Reading a nanobody interface with ribosomal RNA small subunit methyltransferase E

The surface this nanobody covers is made mostly of loops, with a few stretches of strand, and it mixes acidic and basic side chains with nonpolar ones. It belongs to ribosomal RNA small subunit methyltransferase E from Thermodesulfobacteriota.

The target sequence is: MYSVSTRSLMRRFFTPQITFTHSSADLPRDVAHHISTVLRLRTDDRIVLCDGRGGCAECRIDEISPKRCRVTRLRHWLEQETALPVTLIQGLPHSDKLDLILQKTTELGVQQVRPVRCQRCQYPIAPAKAARKLERWQKIVTEAARQSERSWLPEVAALCSFEEALQHCDADVKLVLWEQADQPLQRVLPEISPDRVAVVVGPEGGLAQEEVALAVEHGFVAVGLGPRILRTETAGMALMAILQYQYGDLNRIPREQIVSE

The starting nanobody (VHH) sequence is: EVQLVESGGGLVQPGGSLRLSCAASGFTFSSYEMHWVRQAPGKGLEWIGRIGKRGYTDYAPSLKSLVTISRDNSKNTLYLQMNSLRAEDTATYYCVRGGDGYTYRLLDHWGQGTTVTVSS

Co-folded model of the target and the binder:
Amino acid sequence: MYSVSTRSLMRRFFTPQITFTHSSADLPRDVAHHISTVLRLRTDDRIVLCDGRGGCAECRIDEISPKRCRVTRLRHWLEQETALPVTLIQGLPHSDKLDLILQKTTELGVQQVRPVRCQRCQYPIAPAKAARKLERWQKIVTEAARQSERSWLPEVAALCSFEEALQHCDADVKLVLWEQADQPLQRVLPEISPDRVAVVVGPEGGLAQEEVALAVEHGFVAVGLGPRILRTETAGMALMAILQYQYGDLNRIPREQIVSE
Amino acid sequence: EVQLVESGGGLVQPGGSLRLSCAASGFTFSSYEMHWVRQAPGKGLEWIGRIGKRGYTDYAPSLKSLVTISRDNSKNTLYLQMNSLRAEDTATYYCVRGGDGYTYRLLDHWGQGTTVTVSS
Repeated sequence: MYSVSTRSLMRRFFTPQITFTHSSADLPRDVAHHISTVLRLRTDDRIVLCDGRGGCAECRIDEISPKRCRVTRLRHWLEQETALPVTLIQGLPHSDKLDLILQKTTELGVQQVRPVRCQRCQYPIAPAKAARKLERWQKIVTEAARQSERSWLPEVAALCSFEEALQHCDADVKLVLWEQADQPLQRVLPEISPDRVAVVVGPEGGLAQEEVALAVEHGFVAVGLGPRILRTETAGMALMAILQYQYGDLNRIPREQIVSE
Repeated sequence: EVQLVESGGGLVQPGGSLRLSCAASGFTFSSYEMHWVRQAPGKGLEWIGRIGKRGYTDYAPSLKSLVTISRDNSKNTLYLQMNSLRAEDTATYYCVRGGDGYTYRLLDHWGQGTTVTVSS
């Protein structure tokens, strides 16, 4: 069992592509700027670097300026993800709403968000801009994961068609939220925790009947969520909270791990 | 007592393949998510992947095309298939049981490991 210190005073950062040479590394420029300029950390301060897949390292800052931060790795350990693996297939909404969905479902433990083009999407993204939008979305998720102290970085998948998302979905519980559904969520959720859940939430205009029928063909079960009309961002967050309470880590008070040695 | 015993390590040539096994006992194997982790000499721990209770897998992106994790619940055995092995795959490979949700950040049941050496 490896020794770990995760005191609440150490700040965590995601640095998924840092290679340590003899326990030393230079941080990416944007991380260095944040540490020096926004957080105003100094030489000899300690931080935790996370690779986004549970790998963590406590590091000491050796050199710091707005453009450069060099660190020495003092110790390292591996953390597991305690949240239920959930993929949110999200009908592409207005960008303000997508930003909020990304931020808040990350806090709630989402593993992946896949934006999709639906019949009733009102805010299409030009193909020439898709790669930059994806980069922006992943930055939003990365910051939300950092602020919520996740060691496993959720992913925003590339925008694709609704049908493509259904075809490539690999989950043992598949749900589509639809206002016309006649089954409550509770009737559909299994007693035994699934390994992975996928959920579809439509854009502001909802899902067309043809889209729900297509989801059912791919093994999704149409479900409702209460008697009131929910905004698309409310629906995604609520469903995430329910799933993480039922099967994930929202219903637990984790025991403090002893960091030995 | 939870026991995890890895086997199948050894010397293999670059480009070769190897299947590692992990015999599990002392717990209900089919009820737990299982992981493979490796540590190259002088390096940190590297998560390879996991397999859930119902057989769904996730892998480290850099290894996704090179490894396959499977389980046989009737034999209480976890497997790691590795293909197209390279010198950098030289490491000790550990079988690890997933936590019970209250060991929030650390994986706490590890095998002793089996060593794989990729060398001409």

All structures, and all verdicts on whether binding rises, falls or holds, are computed rather than measured. Each design makes one substitution in the current lead, the best-ranked binder so far, and is compared with it. The starting sequence is the first lead.

Q: In the binder's CDR3, Y104 rests against target T82 and P254. Does Y104D weaken the interaction between the binder and the target?

A: No, the predicted interaction is essentially unaffected, and the lead stays. D104 gives up that packing and makes a backbone hydrogen bond to target Q80. Binder T103 settles against target R252, while binder R54 stops packing against target D172. The gains and losses may roughly cancel.

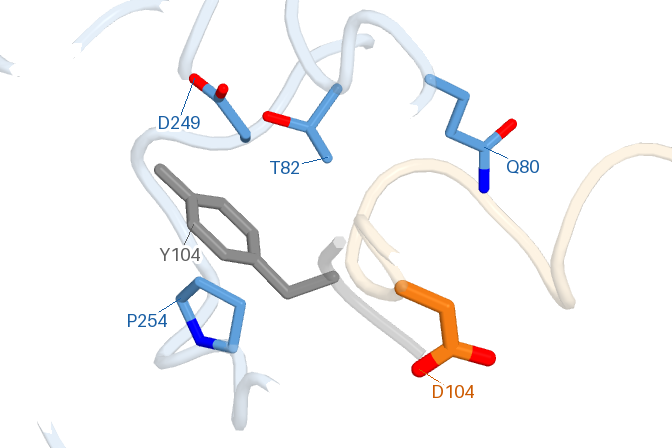
Y104D near target Q80, T82, D249 and P254, with the old side chain in gray, the new one in orange and target residues in blue. In every panel, a dashed line is a polar contact in that particular model; some don't hold up in repeat predictions, and the text doesn't count them.

Q: Also in CDR3, binder Y102 lies against target R255, and their backbones share a hydrogen bond. Should Y102F be avoided?

A: Not necessarily; it is predicted to be neutral, and the lead is unchanged. F102 loses the R255 contacts and only grazes target R252, while binder R54 gains contact with target P194. This suggests that neither the hydroxyl nor the link to R255 is essential.

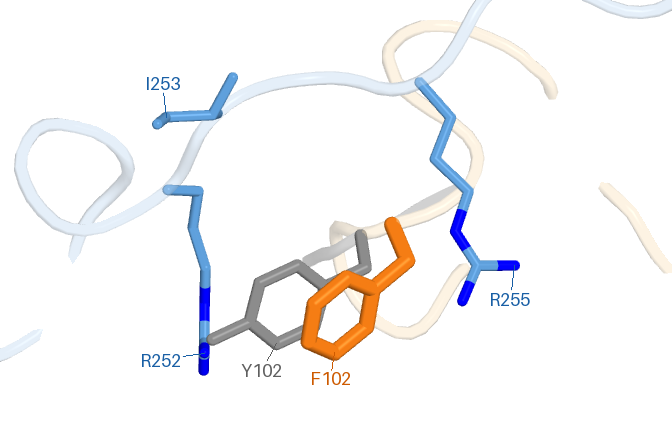
Y102F beside target R252, I253 and R255.

Q: Binder D58, in CDR2, forms a salt bridge with target R196. Does the D58P variant hold on to the target more tightly?

A: Seemingly not; its modelled grip loosens, and it is set aside. P58 has no lasting target contact, and the binder shifts. Binder R54 trades its salt bridge with target D172 for contacts with I192 and P194, and binder Y56 hydrogen-bonds to target R196. These probably fail to repay the lost charge pairs, and proline may also strain the backbone.

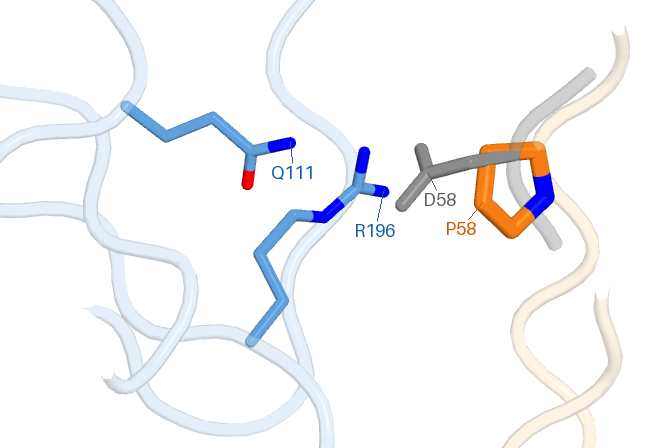
D58P with target Q111 and R196.

Q: Binder G52, in CDR2, just brushes target D195. In which direction would you predict G52N shifts affinity?

A: Downward; predicted affinity drops sharply, so glycine stays. The variant cannot be placed reliably on the target, leaving no new contacts to read. The loop may need glycine's small size or backbone freedom to bring its next residues up to D195.

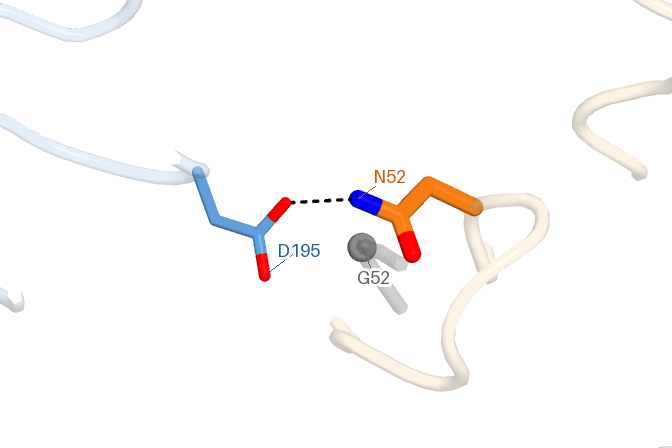
G52N next to target D195.

Q: Binder R50, in CDR2, sits close to another positive charge, target R196. Does R50E weaken the interaction?

A: Yes, the computed interaction is far weaker, and R50 is retained. No dependable bound arrangement emerges for E50. Reversing the charge looks attractive on paper, but the target's acidic D195 adjoins R196 and might repel a glutamate. Arginine could also help support the binder's own loops.

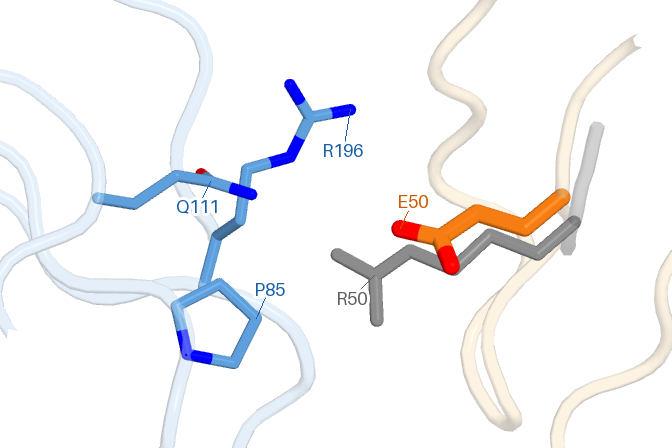
R50E near target P85, Q111 and R196.

Q: Binder Y56, in CDR2, lies across target D170, A171, D172 and D195. It hydrogen-bonds to the backbones of A171 and D172, and through its own backbone to D195. Should Y56W be avoided?

A: Not necessarily; the prediction is neutral, and the lead stands. W56 leans on target P85 and R196 instead. Binder R50 is no longer close to R196, and binder Y104 gains packing and a hydrogen bond with target R255. The larger ring seems to exchange one adequate seat for another.

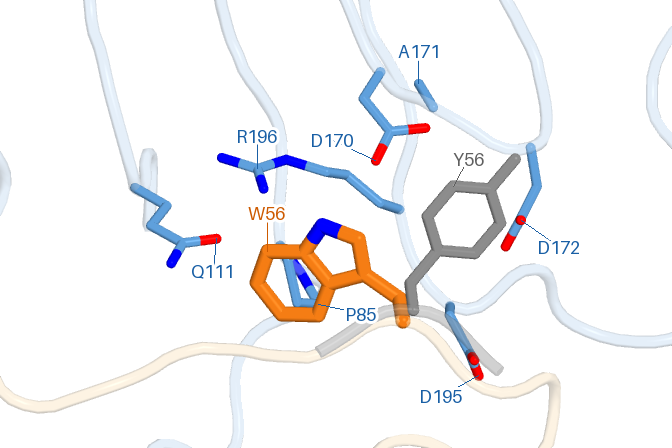
Y56W among target P85, D170, A171, D172, D195 and R196.

Q: Binder K53, in CDR2, meets target D195 with both a salt bridge and a backbone hydrogen bond. Does the K53N variant hold on more tightly?

A: Seemingly not; its predicted grip loosens, so lysine stays. N53 keeps the backbone bond but cannot form the salt bridge, which is the likeliest cause. Binder Y56 also loses its hydrogen bond to target D172, and binder R105 its salt bridge to target E79, although binder Y104 gains contact with target R252.

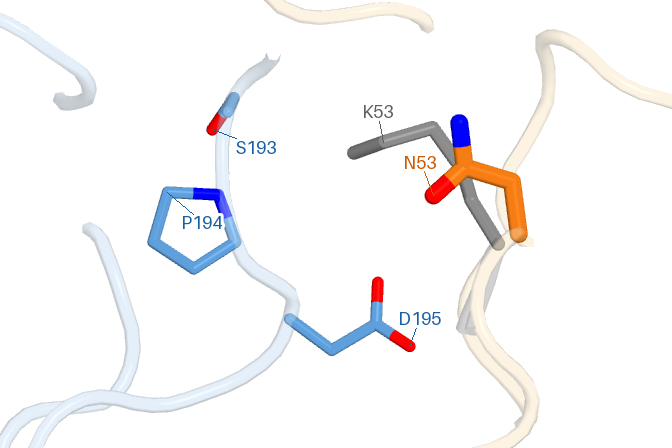
K53N beside target S193, P194 and D195.

Q: Binder L106, in CDR3, makes only glancing contact with target W77, L78 and Q80. Which way does L106M shift affinity?

A: Neither way; computed affinity is about the same, and the substitution is not kept. M106 nestles against target W77, and binder R54 gains a hydrogen bond to the backbone of target I192. The two similarly sized nonpolar side chains appear to serve about equally well.

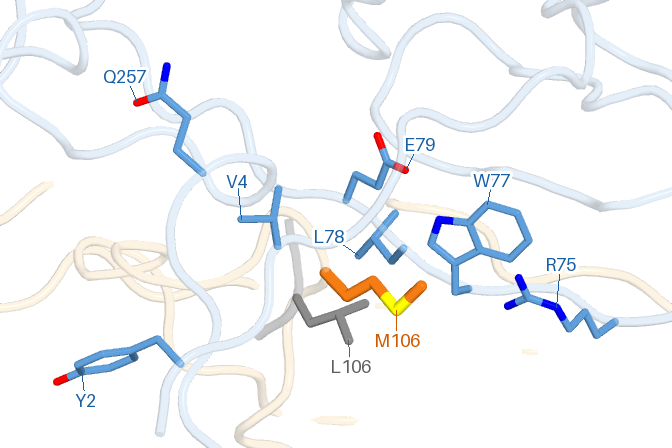
L106M with target residues including W77, L78 and E79.

Q: Binder R50 still sits near the like charge of target R196. Does R50T, which leaves the position uncharged, weaken the interaction?

A: Yes, it is predicted to weaken it, and the lead keeps arginine. The short T50 makes no consistent contact with the target. Since both removing and reversing the charge do harm, arginine probably contributes more through its reach or charge than it costs in repulsion.

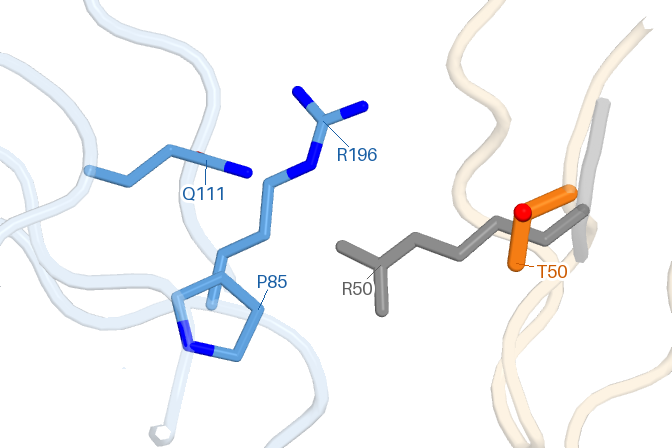
R50T near target P85, Q111 and R196.

Q: The ring of binder Y56 covers target D170, A171, D172 and D195, with its hydroxyl bonded to the backbones of A171 and D172. Should Y56F be avoided?

A: No, it boosts predicted binding, and this design becomes the current lead. F56 keeps the packing and the backbone hydrogen bond to D195, losing only the hydroxyl's bonds. The ring therefore seems to matter more than the hydroxyl, though the contacts alone do not explain the gain.

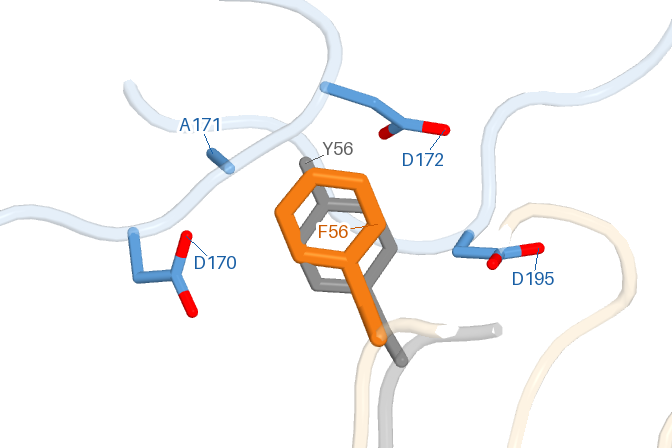
Y56F against target D170, A171, D172 and D195.

Q: In the new lead, binder G52 still lightly touches target D195. Does the G52P variant hold on more tightly?

A: Seemingly not; its modelled grip loosens greatly, and glycine is kept. As with asparagine, no trustworthy placement is found. Two very different replacements fare similarly, which supports the idea that this part of CDR2 needs a shape or close fit that glycine allows.

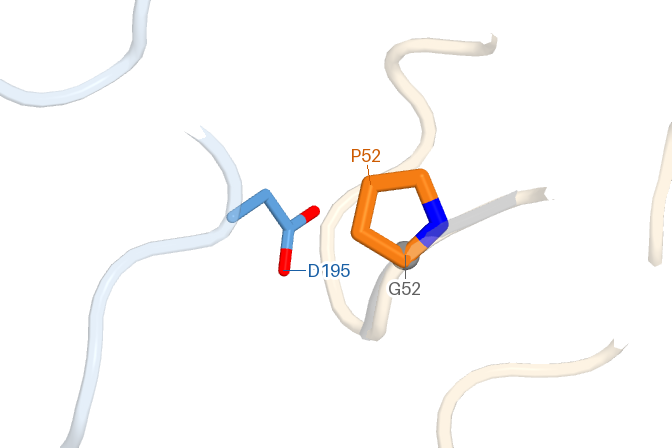
G52P near target D195, with the variant laid onto the earlier design's pose.

Q: With F56 in place, binder Y104 only skims target E81, T82, A83 and Y247. In which direction does Y104D shift affinity now?

A: Neither direction; affinity is expected to be unchanged, and the lead stays. D104 makes a backbone hydrogen bond to target Q80, plus packing and a salt bridge with target R255. Among other changes, binder L107 gains a backbone bond with target L78, while binder Y102 loses one to target R252. The new charge pair may do little more than repay the cost of shedding water.

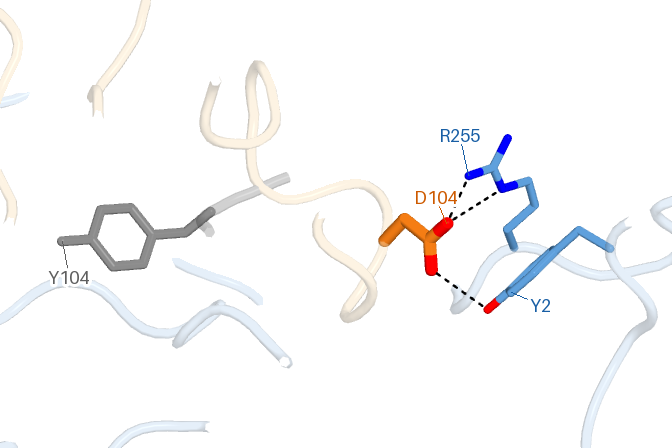
Y104D with target Y2 and R255, the old binder laid onto the new pose.

Q: Binder T103, in CDR3, hardly reaches target R252. Does T103G weaken the interaction?

A: No, the predicted interaction tightens, making Y56F + T103G the current lead. G103 itself still only grazes R252, but its neighbours gain contacts. Binder G101 forms a backbone-to-backbone hydrogen bond with target S193, and binder Y102 and R105 settle against target I192 and P85 respectively. In exchange, target D195 loses packing from binder R54 and a backbone bond from binder F56, and Y102 loses its bond to R252. Glycine's flexibility plausibly lets CDR3 find a better fit.

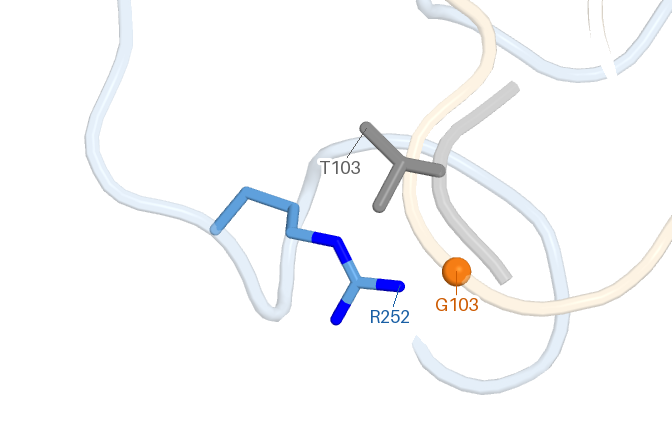
T103G beside target R252.

Q: Binder Y104 now presses against target T82, D249 and R252. Should Y104D be avoided in this setting?

A: Not necessarily; it is again computed to be neutral, and tyrosine stays. D104 retains only the contact with R252. Similar results in three backgrounds suggest that the interface depends little on this ring.

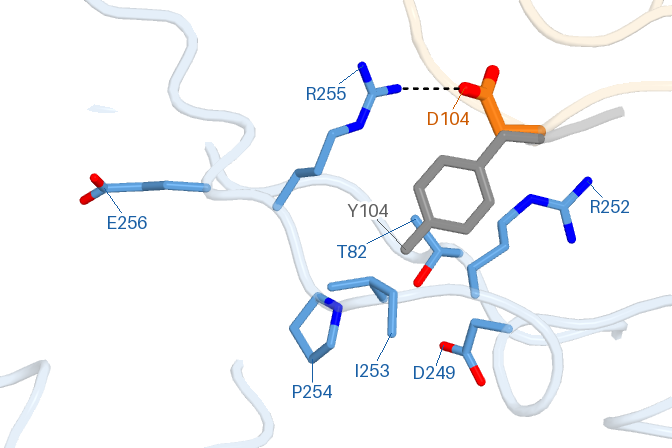
Y104D among target residues including T82, D249, R252 and R255.

Q: Binder G101, in CDR3, shares a backbone hydrogen bond with target S193. Does the G101Y variant hold on more tightly?

A: Seemingly not; its predicted grip loosens, and the lead is unchanged. Y101 loses that bond and merely brushes target R252 as the binder shifts. Binder R54 and F56 recover their lost contacts with target D195, and binder G99 bonds to target Q80. However, binder L45, R50 and K53 lose contacts with target L78, P85 and S193 respectively. A bulky ring probably cannot fit where glycine approaches the target backbone.

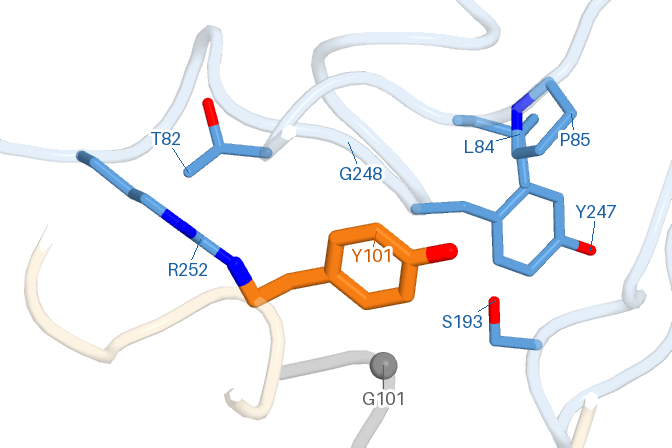
G101Y with target residues including P85, S193 and R252, the old binder laid onto the new pose.

Q: Binder F56 still rests on target D170, A171, D172 and D195. Which way would you predict F56Y shifts affinity?

A: Neither way; predicted affinity is about the same, so F56 stays. Y56 keeps the packing and adds a hydrogen bond to the backbone of target A171. Phenylalanine's earlier advantage does not show alongside G103, so it may depend on the rest of the interface.

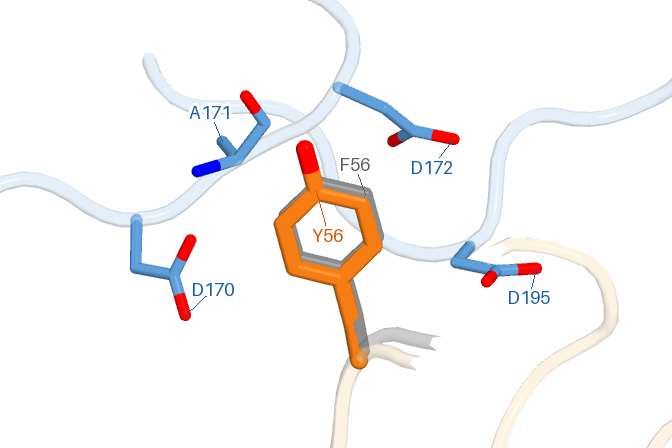
F56Y against target D170, A171, D172 and D195.

The best design overall is Y56F + T103G. It ranks far above the start in predicted binding, and its interface is modelled with confidence.

Its sequence is: EVQLVESGGGLVQPGGSLRLSCAASGFTFSSYEMHWVRQAPGKGLEWIGRIGKRGFTDYAPSLKSLVTISRDNSKNTLYLQMNSLRAEDTATYYCVRGGDGYGYRLLDHWGQGTTVTVSS

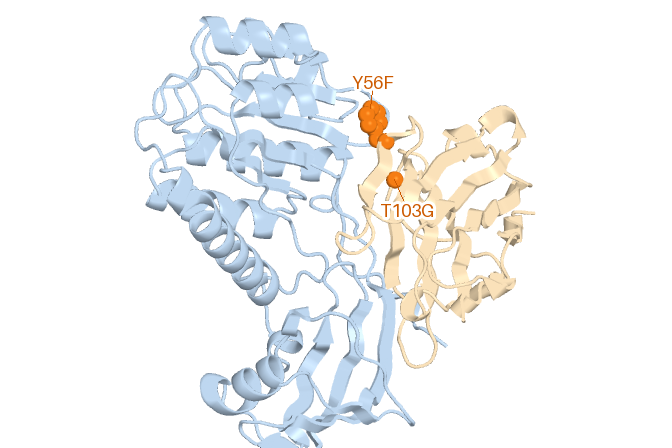
The whole final complex, with the target in pale blue, the binder in pale orange and the Y56F + T103G positions marked by orange spheres.

Against this target, the predictions favor a CDR2 that matches the charges it faces: binder K53 with target D195, binder D58 with target R196, and binder R54, which is not itself varied, with target D172. They favor arginine at binder position 50 despite the nearby like charge; in the final model it lies against target P85 and hydrogen-bonds to the backbone of D195. Binder position 56 suits an aromatic ring over target D170 to D172, with phenylalanine matching or beating tyrosine, and tryptophan tolerated in a different seat.

In CDR3, the predictions favor glycine at 101 and 103, apparently so that the loop can reach target S193, I192 and P85. Binder positions 102, 104 and 106 tolerate the replacements tried. The framework also contributes in the final model, although no substitution tests it: nonpolar binder V37, L45 and W110 gather around target L78, binder W47 meets target R53 and W152, and binder G42 to L45 run along target Q17 to F20.

The changes predicted to be worth avoiding, all in the binder, are replacing G52 and making position 50 acidic, followed by removing the charge at 50, 53 or 58 and adding bulk at 101.